User: The site on this Streptomyces acyl carrier protein mixes exposed hydrophobic side chains with acidic ones, so a nanobody has to cover greasy surface without stranding charges. How do mutations change that balance?

Target: MSHDLVKDLVVRTAADVLGVRPEDVAQAGDLTEFSTYTSFRALDIVESLEQHLGVEVDAPDLIPHNLRRIDALCRMFRPRAESGPAQMPKEPHGV

Starting nanobody: QVQLVESGGGLVQPGRSLRLSCAASGYTFVIIVMAWYRQAPGKQRELVASILLDGDTRYADSVKGRFTISRDNGKNTVYLQMNSLKPEDTAVYYCNVKGTKYWGQGTQVTVSS

In silico complex, binder last:
């Protein structure tokens, strides 16, 4: 049962920051359902996840939809399966 | 690339006020989080104030009640109104956009008699 370690971390982190139970977070469709939710607590959740996972969220992804939904948070933080080669991936942008 | 230009620093006497500005340009996305940091000689850079696109703000304890962060969303410009300045506020002040690694050169604030 290793379905989704990222989801487990996201749920626990959000629950801790919002002061609610993890099972309630897991059942929520939108974190704004919790009365303790604020824009800054949403940012706190993101920053805690960045620290735990060793990644940084890019500024374009910091939008309200992505900050208040568990599935969206998971998508921002889920690692890519093909990041294993020793070389950096080729550049897709023009530089 | 995102560019940040801080301005408004200077030398002032204790008890006086300054207003810092930071203009962000060179971006193609909505800027959600803007912040001011400061770094005094020999000290770590510290967060002073943050403001979100919706207007929510957060302040370091050392500046609460004296400093006010604000933003003009139409220009993606953030301001820091600094009242009742103390010598301990002496530092280089930097602005930053969350999710980028860009820092400007900062603006020096010196509070001294």
């Amino acid at each position: 049962m290793s379905h989704d370690l990222v989801k487990d971390l996201v749920v626990r982190t959000a629950a801790d920051v919002l002061g609610v139970r993890p099972e309630d977070v897991a059942q929520a469709g939108d974190l704004t359902e919790f009365s303790t939710y604020t824009s800054f607590r949403a940012l706190d959740i993101v920053e805690s996840l960045e620290q735990h996972l060793g990644v940084e969220v890019d500024a374009p992804d910091l939008i309200p939809h992505n900050l208040r939904r568990i599935d969206a948070l998971c998508r921002m933080f889920r690692p890519r399966a093909e990041s294993g080669p020793a070389q950096m991936p080729k550049e897709p942008h023009g530089v | 690339q995102v560019q940040l230009v801080e301005s408004g620093g200077g030398l002032v006497q204790p008890g006086r006020s300054l207003r810092l500005s930071c203009a962000a340009s060179g971006y193609t996305f909505v800027i959600i989080v803007m912040a001011w940091y400061r770094q005094a000689p020999g000290k770590q850079r510290e967060l002073v104030a943050s403001i979100l696109l919706d207007g929510d703000t957060r302040y370091a304890d050392s500046v609460k009640g004296r400093f006010t962060i604000s933003r003009d969303n139409g220009k993606n410009t953030v301001y820091l109104q600094m009242n009742s300045l103390k010598p301990e506020d002496t530092a280089v002040y930097y602005c930053n956009v969350k999710g980028t690694k860009y820092w400007g050169q900062g603006t020096q604030v010196t509070v001294s008699s």

Reply: Every structure here, and every gain, loss or tie in binding, is a computational estimate rather than a measurement. Numbering runs sequentially along each chain, not by an antibody scheme. Mutations are always in the binder, and each variant is built on and compared with the current lead, initially the starting nanobody.

User: Binder D56 in CDR2 rests on target F40, and G99 in CDR3 shares a backbone hydrogen bond with target A59. Would D56E+G99Y hurt how this binder sticks?

Reply: Yes, it's predicted to hurt. No reliable binding arrangement emerges, and neither mutation can be blamed separately.

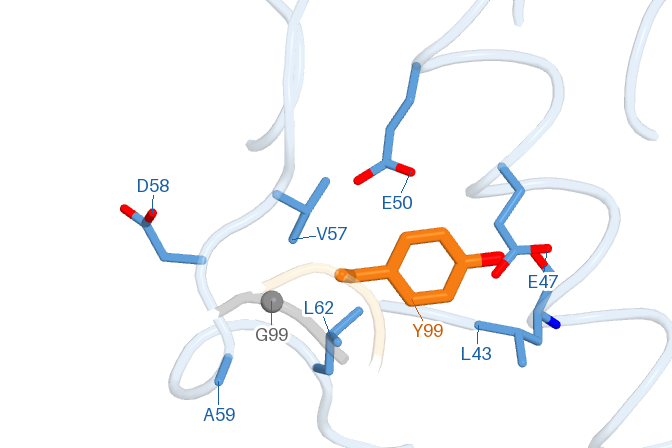
G99Y overlaid on the earlier pose near target E50, A59 and L62, with the old residue gray, the new orange and the target's blue. In every panel, a dashed line is a polar contact in that particular model; only those that persist from model to model count as bonds in the text.

User: Binder F29 in CDR1 lies against target A59 and P60. If we make F29W+D56E+G99Y, do we lose affinity?

Reply: Yes, predicted affinity falls. The binder's placement is again uncertain, so the larger ring at 29 is not enough to rescue the pair.

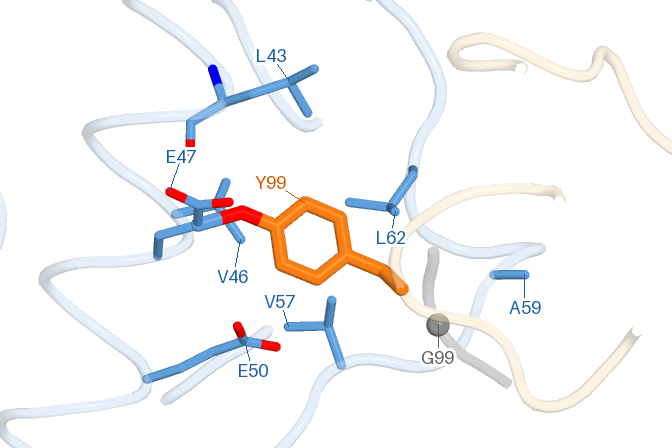
G99Y beside target E50, V57, A59 and L62.

User: Binder K98 in CDR3 touches target L43, E47 and L62 and forms salt bridges with E47 and E50. Would K98Q be expected to bind less well?

Reply: Yes, much weaker binding is predicted, with no dependable pose. Glutamine can hydrogen-bond but has no charge, which suggests that this acidic patch needs a positive partner.

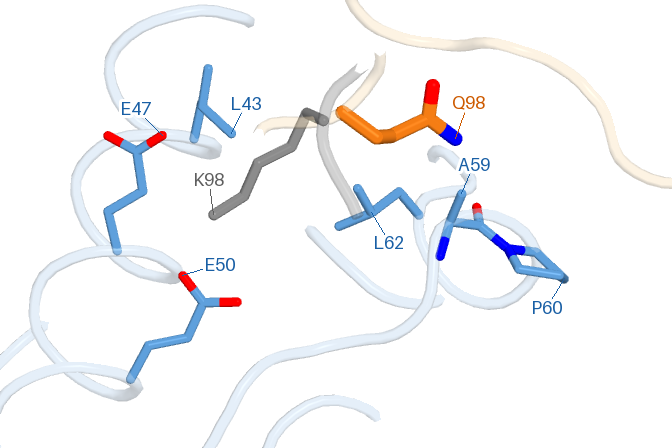
K98Q overlaid on the earlier pose near target L43, E47, E50 and L62.

User: Binder L52 in CDR2 contacts target S39 and F40, while F29 covers target A59 and P60. Does F29W+L52M bind more tightly?

Reply: Yes, more tightly in the prediction, and it becomes the current lead. The pose shifts, W29 keeps the same partners, and M52 also reaches target L43. Flexible methionine may fit this hydrophobic surface better, though either mutation could contribute.

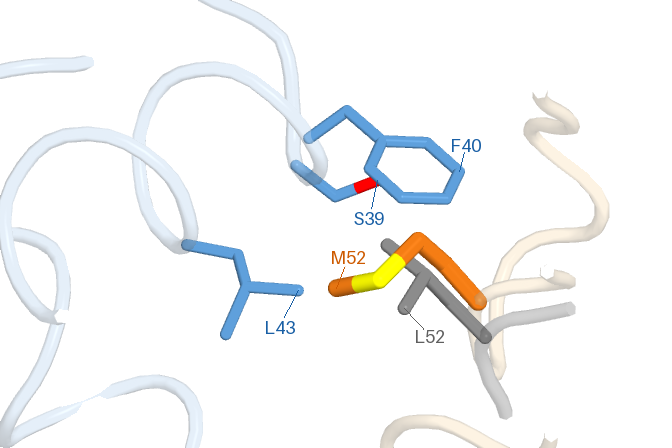
L52M with target S39, F40 and L43.

User: Binder D54 in CDR2 hydrogen-bonds to target S39. Does D54N strengthen binding?

Reply: No, computed binding gets weaker. N54 only grazes target S39, which bonds to binder D56 instead. The charged carboxylate is probably the better acceptor at 54.

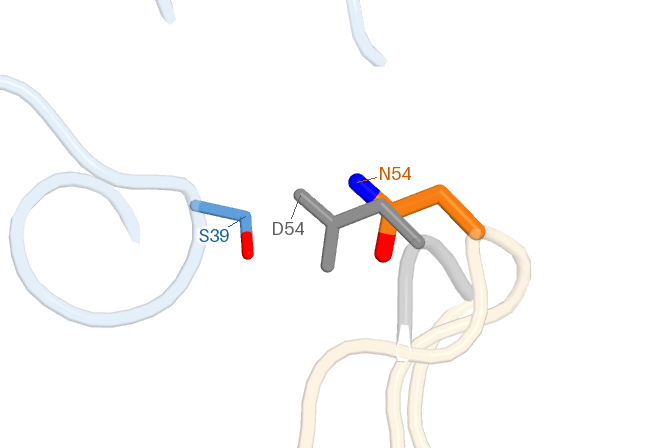
D54N beside target S39.

User: Binder V30 in CDR1 just brushes target L62. Would V30I hurt binding?

Reply: No, it's predicted to have no real effect, and the lead keeps valine. I30 stays just as peripheral, so its extra carbon presumably buries little. Binder K98 loses contact with target L43 at no evident cost.

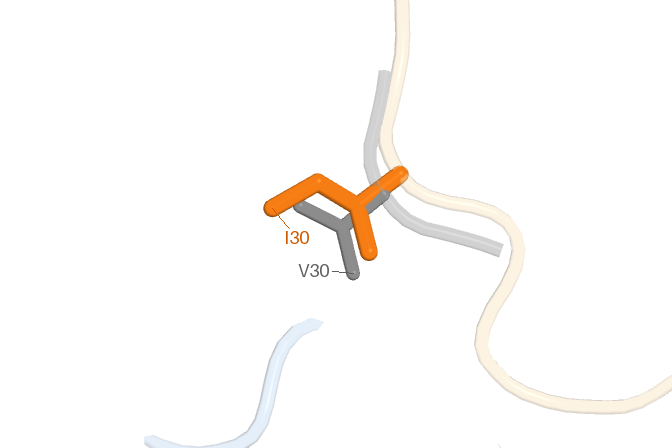
V30I, with no target residue near enough to draw.

User: Binder M52 lies across target S39, F40 and L43. If we make M52D, do we lose affinity?

Reply: Yes, modelled affinity falls. In a shifted pose, D52 hydrogen-bonds to the backbone of target S39 and F40 but no longer reaches L43. Some packing appears elsewhere, yet binder D54 loses its bond to target S39, and K98 its salt bridge to target E50. The new bonds apparently cannot repay those losses and the cost of partly burying a charge.

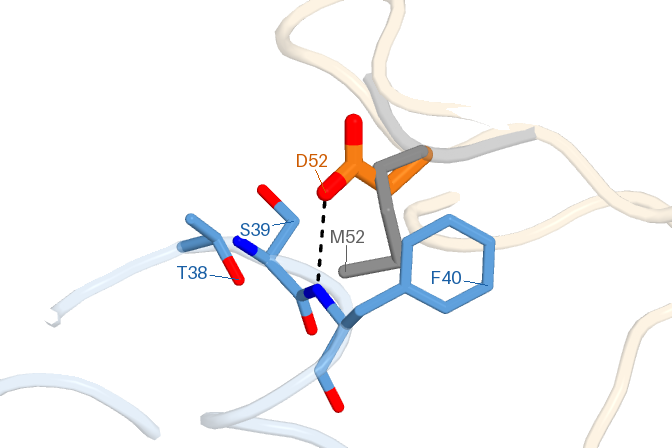
M52D near target T38, S39 and F40, with the old binder overlaid on the new pose.

User: In CDR2, binder T57 skims target F40, while R58 leans on that ring and pairs with target D44. Binder G99 bonds to target A59. Would T57S+R58Y+G99R be expected to bind less well?

Reply: Yes, far weaker binding is expected, and no trustworthy pose is found. Removing the salt bridge to target D44 is a plausible cause, but the three mutations cannot be separated.

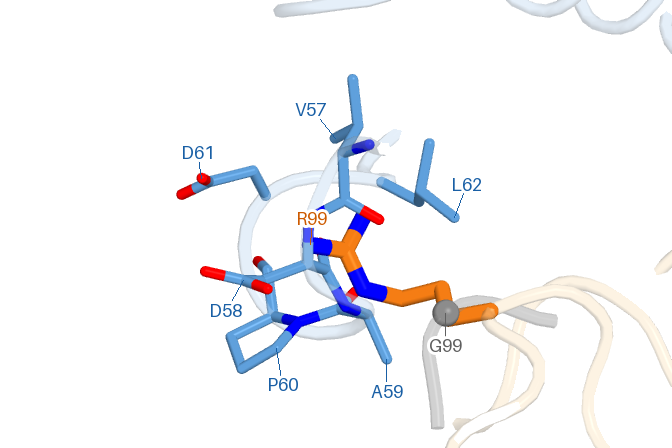
G99R overlaid on the earlier pose near target D58, A59 and D61.

User: Binder V33 in CDR1 touches target L43, D56 touches target F40, and G99 has its backbone bond to target A59. Does V33M+D56E+G99Y bind more tightly than the current lead?

Reply: Yes, tighter binding is predicted, and all three are carried forward. M33 stays on target L43. Binder E56 hydrogen-bonds to target T38 and S39 and to the backbone of S39 and F40, at the start of a helix, where exposed amides suit a carboxylate. Y99 bonds to target E50 and lies against target E56, V57 and L62, while binder K98 gives up target E50 and L62.

This variant differs from the unsuccessful F29W+D56E+G99Y only by the methionines at 33 and 52, so one or both probably allow these contacts to form.

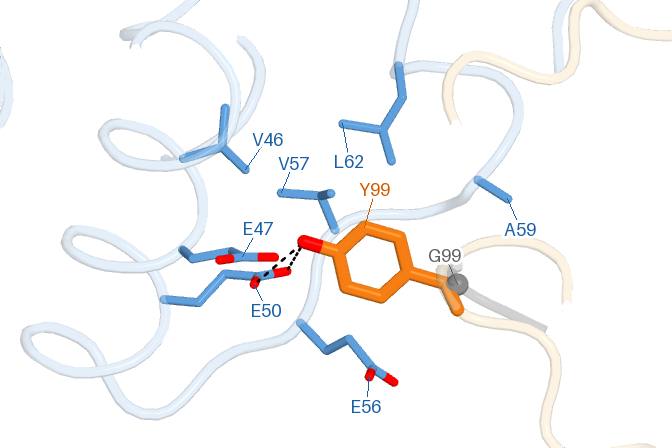
G99Y among target E50, E56, V57 and L62, with the old binder overlaid on the new pose.

User: Binder W29 covers target A59 and P60, and K98 touches target L43 and pairs with E47. Does W29G+K98G strengthen binding?

Reply: No, predicted binding gets much weaker, with no settled placement. Both a ring and a charge disappear, and the K98Q result suggests that losing the lysine explains at least part of it.

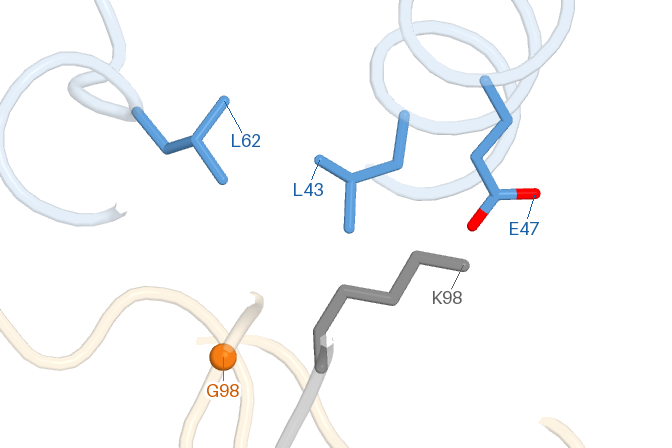
K98G with target L43, E47 and L62.

User: Binder T100 in CDR3 makes no lasting contact with the target. Would T100E hurt how the binder sticks?

Reply: No, it's actually expected to help, and it joins the current lead. E100 has no stable target contact either, although binder E56 now also rests against target T38. The contacts don't really explain this gain.

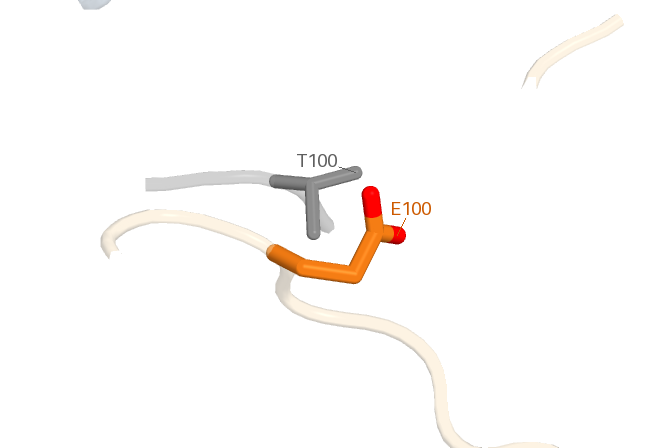
T100E, with no target residue near enough to draw.

User: Binder M52 still spans target S39, F40 and L43. If we revert it with M52L, do we lose affinity?

Reply: Yes, computed affinity falls sharply. Leucine touches the same residues, but binder M33 loses a contact with target F40, and binder E56 loses a hydrogen bond to target S39 and its packing against T38. Unbranched methionine seems to let its neighbours seat properly.

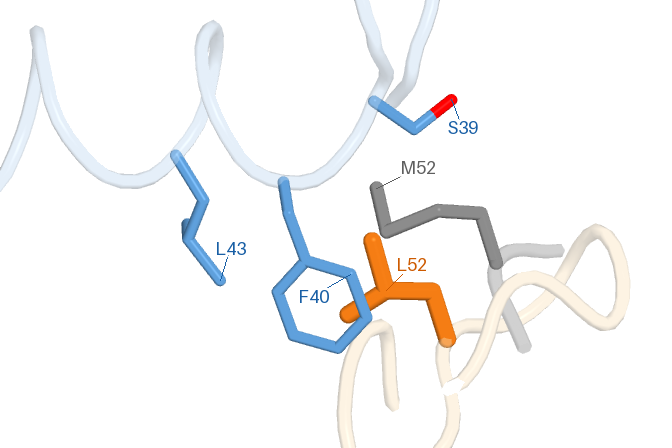
M52L with target S39, F40 and L43.

User: Binder I32 in CDR1 nestles against target L62, I63, P64 and L67, binder E56 bonds to target T38, S39 and F40, and E100 has no regular partner. Would I32L+E56D+E100S be expected to bind less well?

Reply: Yes, weaker binding is predicted. L32 retains only target L62, D56 touches target F40 without the hydrogen bonds, and S100 remains unengaged. Altered branching at 32 and shorter reach at 56 could both matter, but neither is isolated.

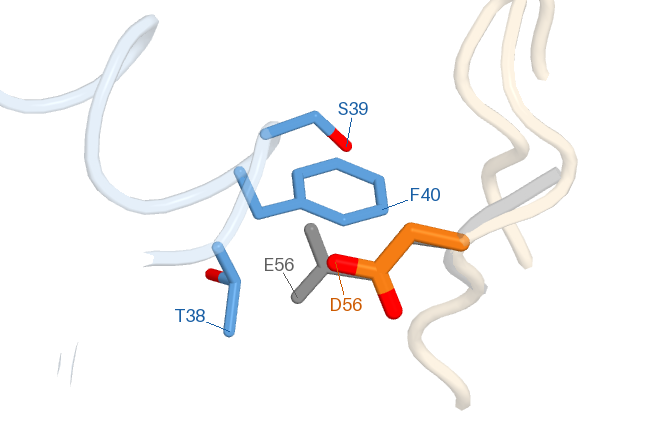
E56D near target T38, S39 and F40, with the old binder overlaid on the new pose.

User: Binder M52 and E56 both engage target S39 and F40. Does M52D+E56D bind more tightly?

Reply: No, far less tightly by prediction, and the pose becomes uncertain. Two short carboxylates may repel each other while supplying neither methionine's hydrophobic surface nor glutamate's reach.

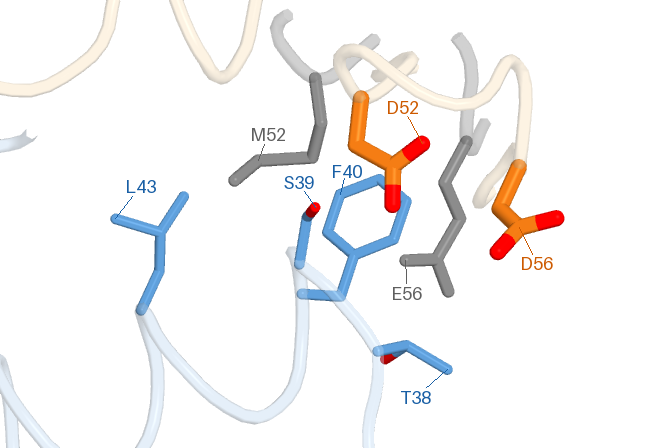
M52D+E56D with target T38, S39, F40 and L43.

User: Binder S50 and R58 in CDR2 both touch target F40, and R58 pairs with target D44. Does S50V+R58Y strengthen binding?

Reply: No, modelled binding gets much weaker. Both new residues still touch target F40, but the salt bridge is gone. Binder M33 also leaves target F40, and binder E56 loses its bond to target T38. The missing charge is a likely cause, though valine may share the blame.

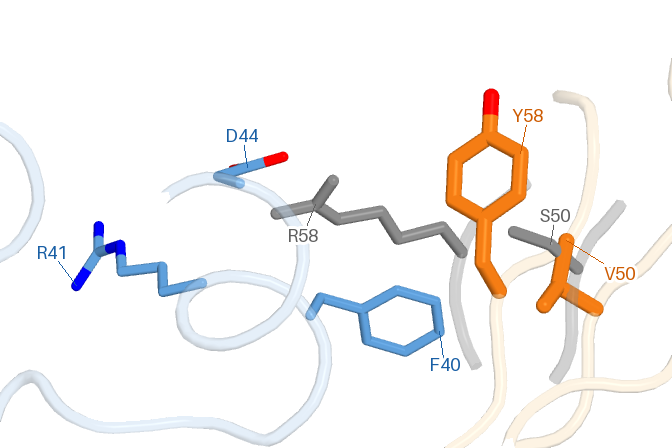
S50V+R58Y with target F40, R41 and D44.

User: Binder E56 hydrogen-bonds to target T38, S39 and the F40 backbone. Would E56H hurt binding?

Reply: Yes, it's predicted to hurt badly. H56 sits against target F40 but makes none of those bonds. This single mutation suggests that the carboxylate's hydrogen bonds matter more than simply filling the space.

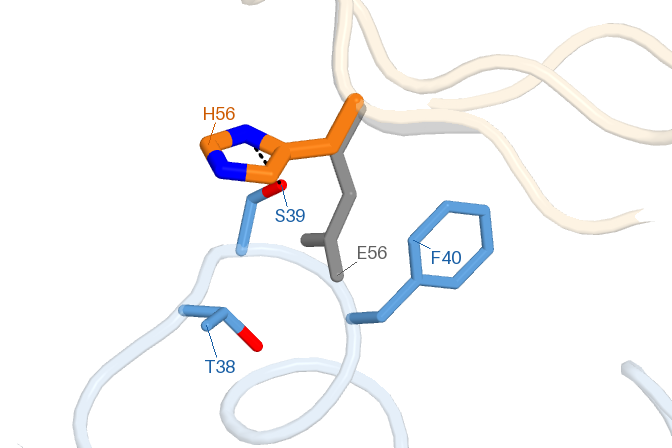
E56H near target T38, S39 and F40, with the old binder overlaid on the new pose.

User: Binder W29 lies on target A59 and P60, and K101 in CDR3 forms a salt bridge with the target's own E56. If we make W29G+K101D, do we lose affinity?

Reply: Yes, predicted affinity falls. The pose moves, and neither new residue holds on to the target. Lost ring packing and an acid placed near another acid may both contribute.

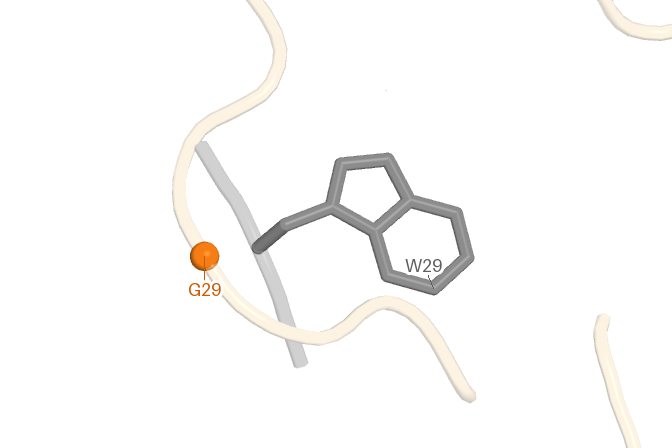
W29G, with the old binder overlaid on the new pose and no target residue near enough to draw.

User: Binder W29 meets target A59 and P60, M33 meets target F40 and L43, and R58 meets target F40 and D44. Would W29F+M33V+R58W be expected to bind less well?

Reply: Yes, weaker binding is predicted. F29 keeps its partners, V33 keeps target L43 but not F40, and W58 keeps target F40 without the salt bridge. The target's tail comes in, with its H93 against binder W58 and its V95 against binder V33, A35 and Y37. These additions apparently fail to make up for the losses.

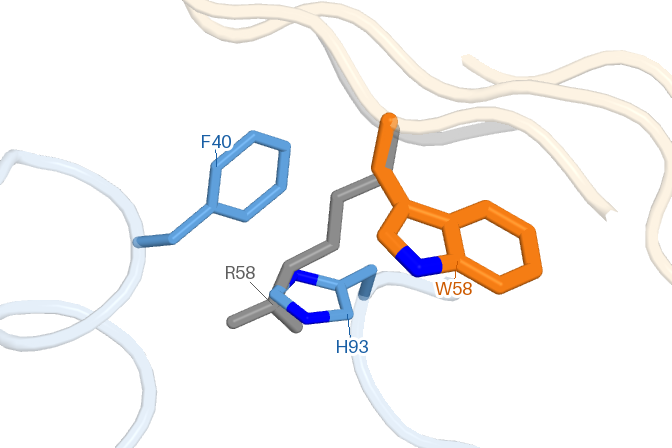
R58W near target F40 and H93, with the old binder overlaid on the new pose.

User: Which design comes out best overall?

Reply: The one carrying F29W+V33M+L52M+D56E+G99Y+T100E. Its interface is confidently modelled, and it is predicted to bind far better than the start.

Final sequence: QVQLVESGGGLVQPGRSLRLSCAASGYTWVIIMMAWYRQAPGKQRELVASIMLDGETRYADSVKGRFTISRDNGKNTVYLQMNSLKPEDTAVYYCNVKYEKYWGQGTQVTVSS

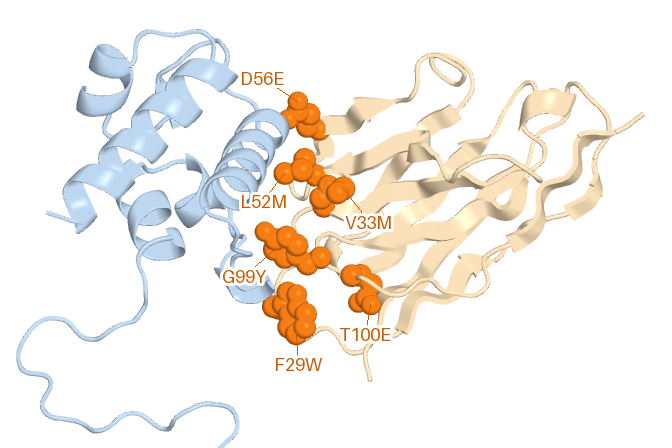
The whole final complex, with the target pale blue, the binder pale orange and side chains that differ from the start as orange spheres.

User: What does this target want from a binder?

Reply: The predictions favor flexible hydrophobic side chains over target F40 and L43, most clearly methionine at binder 52, with M33 alongside. Next to them, they favor carboxylates: D54 for target S39, and the longer glutamate at binder 56 for the start of that helix. Binder W29 and I32 cover the target stretch from A59 to L67, and Y99 combines packing with a hydrogen bond to target E50, although the evidence for these three and M33 comes only from combined mutations.

They also favor positive charges facing the target's acids: binder K98 at target E47 and, less directly supported, R58 at target D44 and K101 at target E56. Glutamate at binder 100 is preferred for no clear reason, while position 30 tolerates valine or isoleucine.

They disfavor removing those positive charges, putting leucine or aspartate at 52, neutralizing 54, and shortening or replacing the carboxylate at 56. They also caution against judging a mutation apart from its neighbours, since D56E+G99Y appears in an improved variant only once both methionines are present.